A nanobody against Aedes aegypti ferritin

A glutamate on one of the target's helices stood out at this site, an acidic side chain with leucine, isoleucine and tyrosine close by. The target was ferritin from Aedes aegypti, and the binder was a 113-residue nanobody.

Target sequence: MRPFFFFGVIAILLIYQETTRAQISEGELTDTPFFSRDCLAALHRQIVIHFDSSILYLKFAAYFAQETIDLPGFEKFFFHAADEEREKGIQLIEYALLRNLDPMDTNNFNLNYVYEMPHGLSGENALRVAIDQQNKVTKRLSELIKVCKEGNSDFYLGNHMGGDYLYMQHVKLRELDDRLNQLRQLMSVSRFGEFLYDKDHM

Starting nanobody: QVQLQESGGGLVQAGGSLRLSCAASGNTFGIRPMGWYRQAPGKEREFVAAITTIGITKYADSVKGRFTISRDNAKNTVYLQMNSLKPEDTAVYYCASLLLDYWGQGTQVTVSS

Co-folded model of the target and the binder:
């Protein structure tokens, strides 16, 4: 007898006749009857902005990896930043799957990264753009928290997960601000400041 | 491709404890949300517990307070600690990838009176 069944994945991938699968789902799998469409849409937008941010930072890493640019400190920093954003996007997808929610809006899942790279992107400009992007992520997260707490749509998402992610945003923004200020200070005393910062401090 | 191997099943007296393990390998994306299911003879497979990579958990009502799901991300292993076992917990327990529809072979848990 084959022990193989698809029931554990049905809620995630392909439930055409979900009514016959109600016995797979206990109270926790159906304990979000009040999950509002606004909260779900905010969750979808949050997932997208994390992946958009990941792609942006990956583009920065690729730029700094070029032989003619060769700033491996900035390359490593932005490659890591890209990984962190991708990880947050995936964690939100996992949460949606655990709650038996559609983790993405396939009709509107457009990784629309339209940022035109400045001709001759500097480490300073890359950090400024990253700060701007992370402020957008934080604003979107605050909107998610507000929408999902209102109407008791999803208290765990709005209060516990949102709070942890919001704390992480404040820590990341502080780090970015500190790095930008340090870079500018070094550049003010040396025309090689960007190279030295990349080598010694990134 | 994900490979899942359960272990730790066996025979235990009512009120006893067992710890199941599920060693996972392969596609690291596919093993992020993991769960345990069980199937008693003559019954349909039922959800037991699930866990995300950041430790968010969900339990079936029948096991809340008695079972604890956990994971070690460094070892790609998911655990199910089963305490205060009852004869009604007798089943084959399956580890599953919630994302990619992969299942282990199952491990037998038998709880005697």

Numbering runs sequentially along each chain, without an antibody scheme. Every structure and every effect on binding here came from computation, not experiment.

That glutamate, target E94, began in a salt bridge with binder R32 and hydrogen-bonded to binder T53. Each design was built on the best so far, the incumbent, and compared with it. All swaps were in the binder.

Binding after K58R, L100F and D101G was predicted to be far weaker. K58 in CDR2 had rested against target L98, while the other two positions, in CDR3, had no lasting contact. The variant could not be placed reliably, so no single swap could be blamed. The starting design stayed the incumbent.

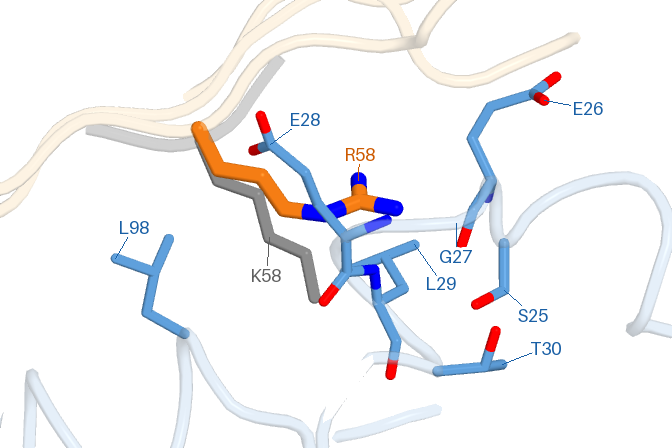
K58R overlaid on the earlier pose near target E28, L29 and L98, with the old side chain gray, the new one orange and target residues blue. In every panel, a dashed line is a polar contact in that particular model; a bond that most other predictions lack is treated as absent in the text.

For D101L, the computed effect on binding was unfavorable. The CDR3 aspartate had made no regular contact, yet replacing its charge with a hydrophobic side chain left the docking uncertain. The contacts did not explain this, and the swap was dropped.

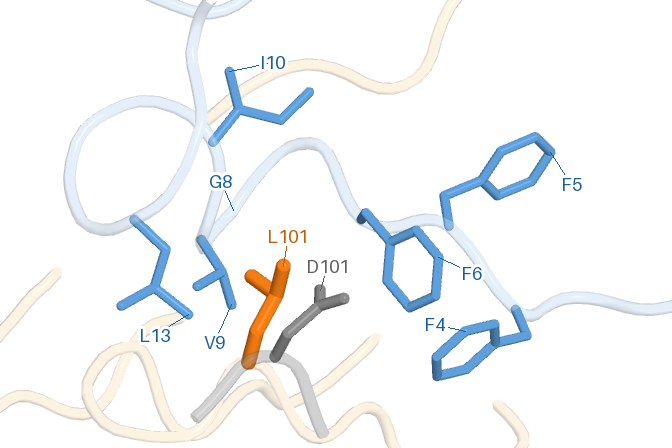
D101L overlaid on the earlier pose, with target F5, V9 and I10.

Y59F, S97L and L98F were evaluated together, and the prediction was strongly unfavorable. Y59 in CDR2 had leaned on target E28 and now lacked its hydroxyl. Binder S97 and L98, both enlarged, had been without stable partners. No dependable pose emerged to separate these effects, and none of the swaps was kept.

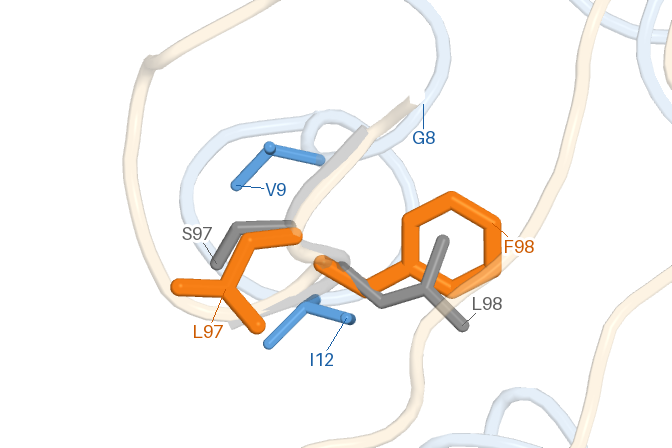
S97L and L98F overlaid on the earlier pose, with target G8, V9 and I12.

Taken together, I54P, Y59N and L99F appeared in the model to disfavor binding heavily. I54 had lain against target Q91, Y59 against target E28, and L99 had grazed target L97. Proline may have strained CDR2, but the pose was unresolved and the cause untested. The incumbent stood.

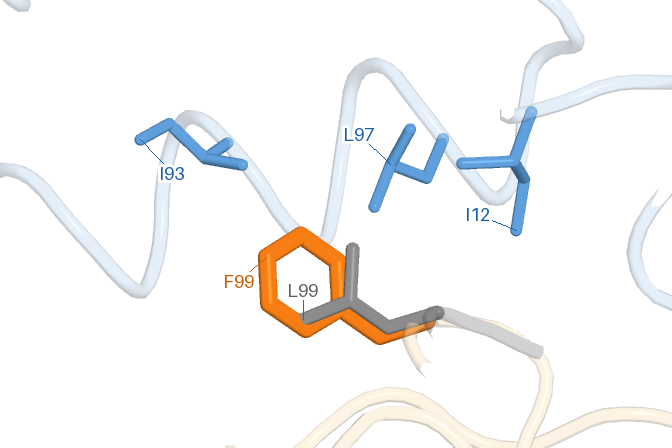
L99F overlaid on the earlier pose, with target I12, I93 and L97.

The I31S, P33A and T53S variant was predicted to gain affinity. In CDR1, A33 stayed against target E94 and added a backbone hydrogen bond to it, plausibly through the amide hydrogen that proline lacks. S53 in CDR2 kept threonine's hydrogen bonds to E94 without its packing, and position 31 still had no regular partner. The pose shifted, costing binder F29 its contact with target I90 and binder R32 its packing against E94. The gain belonged to the set, which became the incumbent.

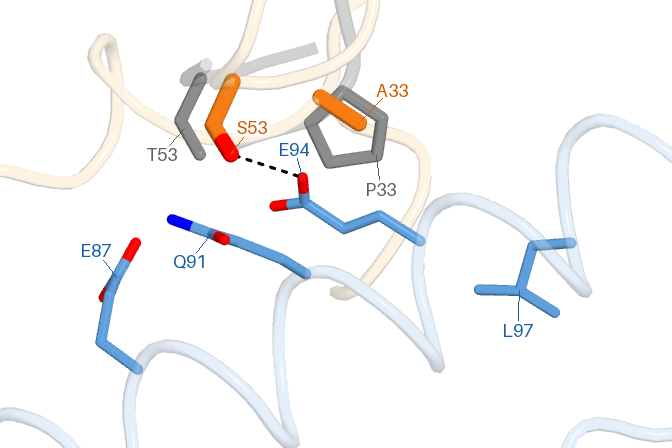
P33A and T53S with target E87, Q91, E94 and L97.

Binding after T52I was modelled as stronger. This CDR2 threonine had touched target E94 and L98; isoleucine held both and also reached target Y95, suggesting that a larger nonpolar side chain filled the patch better. The F29 and R32 contacts returned and binder I54 met target I24, although A33 lost its backbone hydrogen bond. The swap was carried forward.

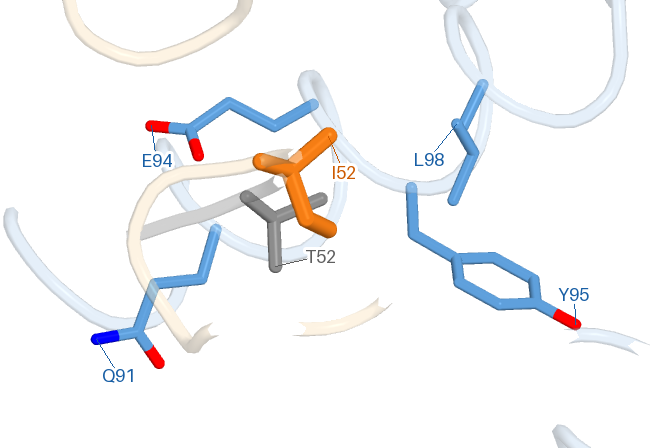
T52I with target Q91, E94, Y95 and L98.

For I54L, G55S and I56P, the computed effect was very unfavorable. In CDR2, I54 had contacted target I24 and Q91, G55 had skimmed target E26 and G27, and I56 had nestled among target L98, Y156 and M161. No trustworthy pose remained. Removing a glycine beside a new proline may have distorted the turn. The design was set aside.

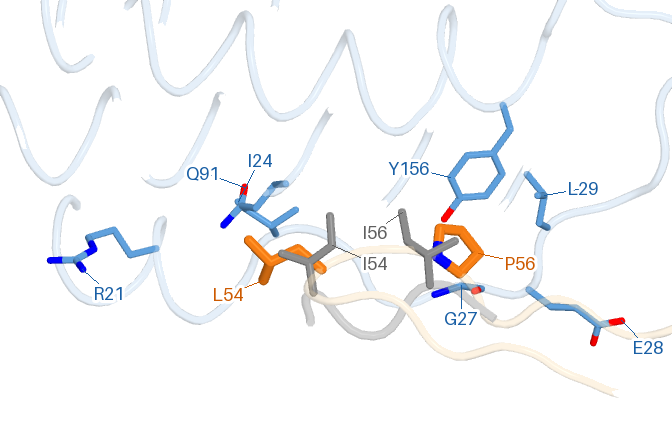
I54L and I56P overlaid on the earlier pose, with target I24, Q91 and Y156.

I52V, L98G and L99G were assessed as a group, and the predicted call was strongly unfavorable. I52 had spanned target E94, Y95 and L98. In CDR3, binder L98 had brushed target L97, and L99 had pressed against target E94 and L97. All these swaps removed nonpolar bulk, a possible reason why the variant found no settled position. The incumbent was retained.

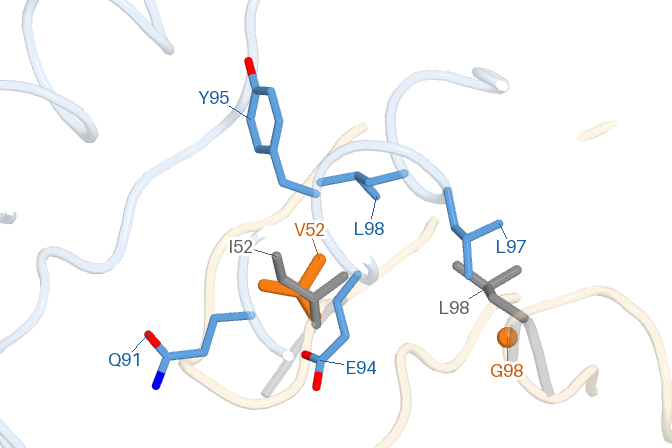
I52V and L98G overlaid on the earlier pose, with target E94, Y95, L97 and L98.

On its own, S53L appeared to disfavor binding in the model. Serine had hydrogen-bonded to target E94 through both backbone and side chain, whereas leucine only grazed target E87 and E94. This acidic spot probably wanted the small hydroxyl-bearing residue that serine and threonine both supplied. S53 stayed.

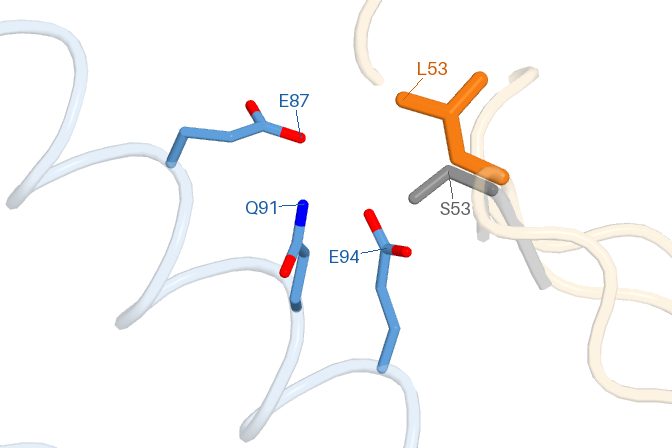
S53L with target E87, Q91 and E94.

The G55L variant was expected to lose much of the incumbent's affinity. Glycine had sat lightly against target E26 and G27, and with leucine the complex could not be modelled with confidence. The turn may have needed glycine's backbone freedom, or lacked room for a side chain. G55 remained.

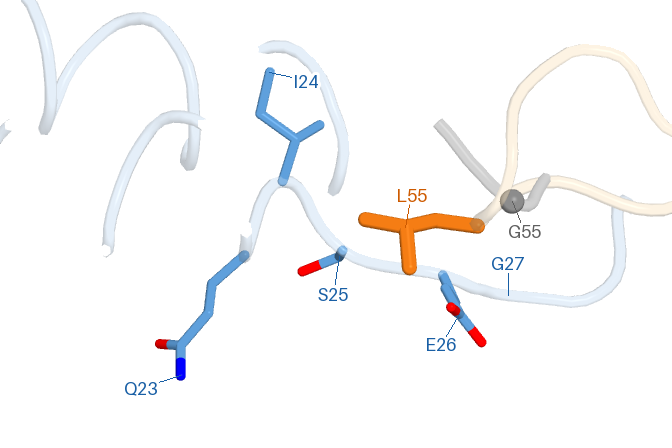
G55L overlaid on the earlier pose, with target S25, E26 and G27.

Binding after M34L, T57V and L100T was predicted to be stronger. V57 in CDR2 preserved the backbone-to-backbone hydrogen bonds with target G27 and L29, trading threonine's side-chain bond to the G27 backbone for contact with target E28. Position 34 in CDR1 and position 100 in CDR3 had no lasting contacts before or after, though binder L98 now settled against target L97. Credit could not be divided, and all three swaps entered the incumbent.

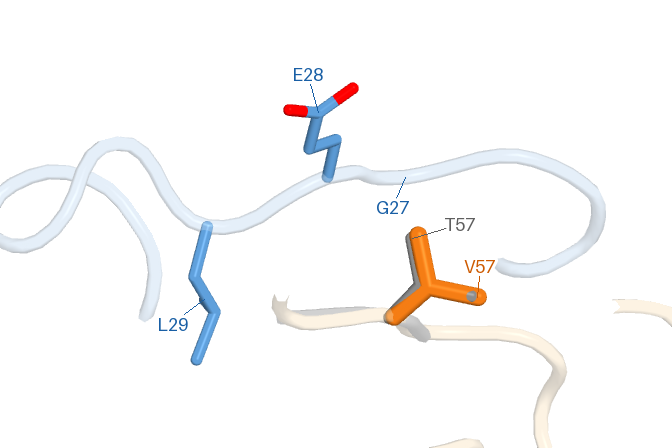
T57V with target G27, E28 and L29.

For I56R, the modelled effect was sharply unfavorable. Isoleucine had sat among target L29, L98, Y156 and M161, and the arginine variant had no reliable pose. A long, charged side chain was probably a poor match for that hydrophobic cluster. I56 was kept.

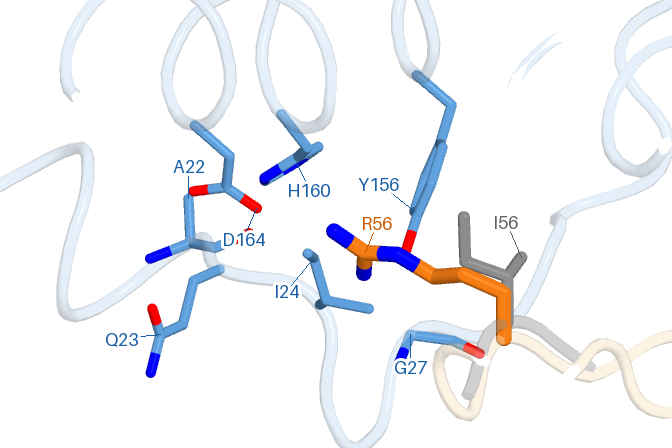
I56R overlaid on the earlier pose, with target I24, Y156, H160 and D164.

F29V, R32H and I54S were evaluated together, and the computed verdict was strongly unfavorable. F29 had covered target I90, R32 had formed salt bridges with target E87 and E94, and I54 had contacted target I24 and Q91. Histidine is shorter than arginine and mostly uncharged, and the other swaps shed nonpolar surface. With the docking uncertain, any could have mattered. The incumbent held.

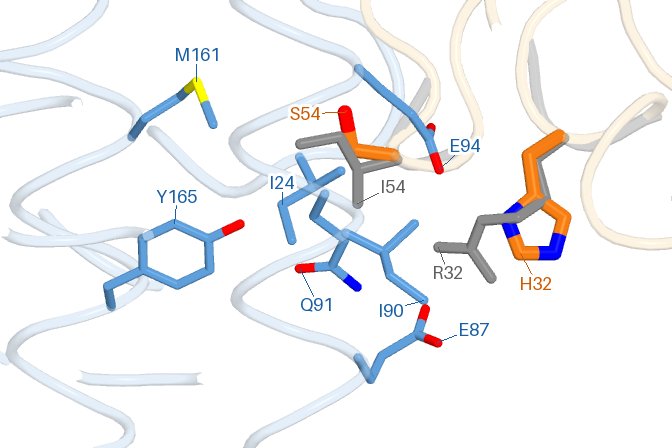
R32H and I54S overlaid on the earlier pose, with target I24, E87, Q91 and E94.

Taken alone, V57N appeared to disfavor predicted binding greatly. Valine had paired its backbone with target G27 and L29 and touched target E28; asparagine gave no credible pose. Threonine had been polar too, so the likelier loss was the beta-branching that favors an extended backbone. V57 stayed.

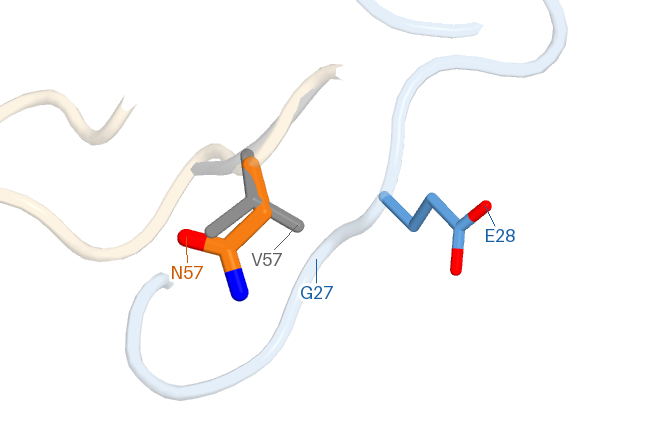
V57N overlaid on the earlier pose, with target G27 and E28.

The L99S variant was predicted to lose affinity. Leucine had lain against target E94 and L97, while serine merely brushed L97. Binder F29 picked up target I93, but this apparently did not offset the lost CDR3 packing. The swap was discarded.

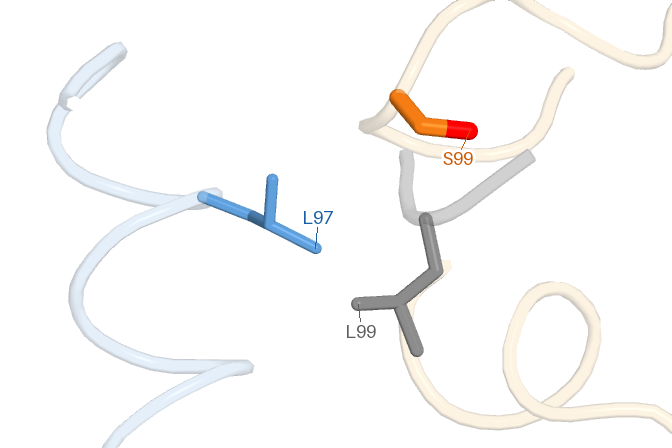
L99S beside target L97, with the old binder laid onto the new pose.

The best design overall carried I31S, P33A, M34L, T52I, T53S, T57V and L100T. Its predicted binding was far better than the start's, with a confidently modelled interface.

Final nanobody: QVQLQESGGGLVQAGGSLRLSCAASGNTFGSRALGWYRQAPGKEREFVAAIISIGIVKYADSVKGRFTISRDNAKNTVYLQMNSLKPEDTAVYYCASLLTDYWGQGTQVTVSS

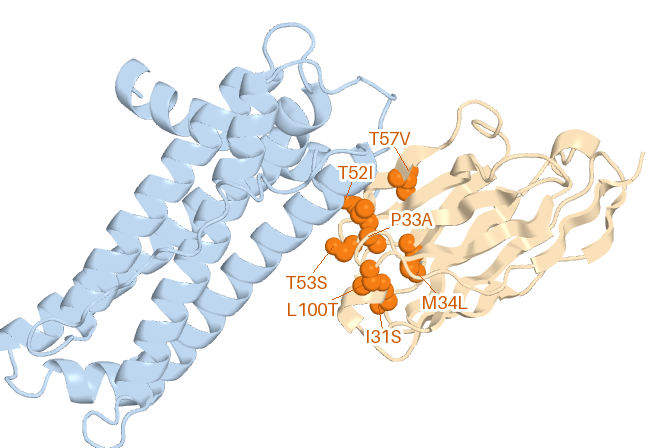
The final complex, target pale blue and binder pale orange, with side chains that differ from the start as orange spheres.

The predictions favored a binder that surrounds target E94 with a small hydroxyl residue at 53 and nonpolar side chains at 52 and 99, which also reach target Y95, L98 and L97. They favored a hydrophobic residue at 56 for the cluster of target L29, L98, Y156 and M161, glycine at 55, and a beta-branched residue at 57 pairing with the target's G27–L29 backbone. Binder R32 supplied salt bridges to target E87 and E94, with F29, I54, K58, Y59 and L98 adding contacts, though none of these was varied alone. The predictions argued against leucine at 53 or 55, arginine at 56, asparagine at 57, serine at 99 and, for reasons the contacts left unexplained, leucine at 101.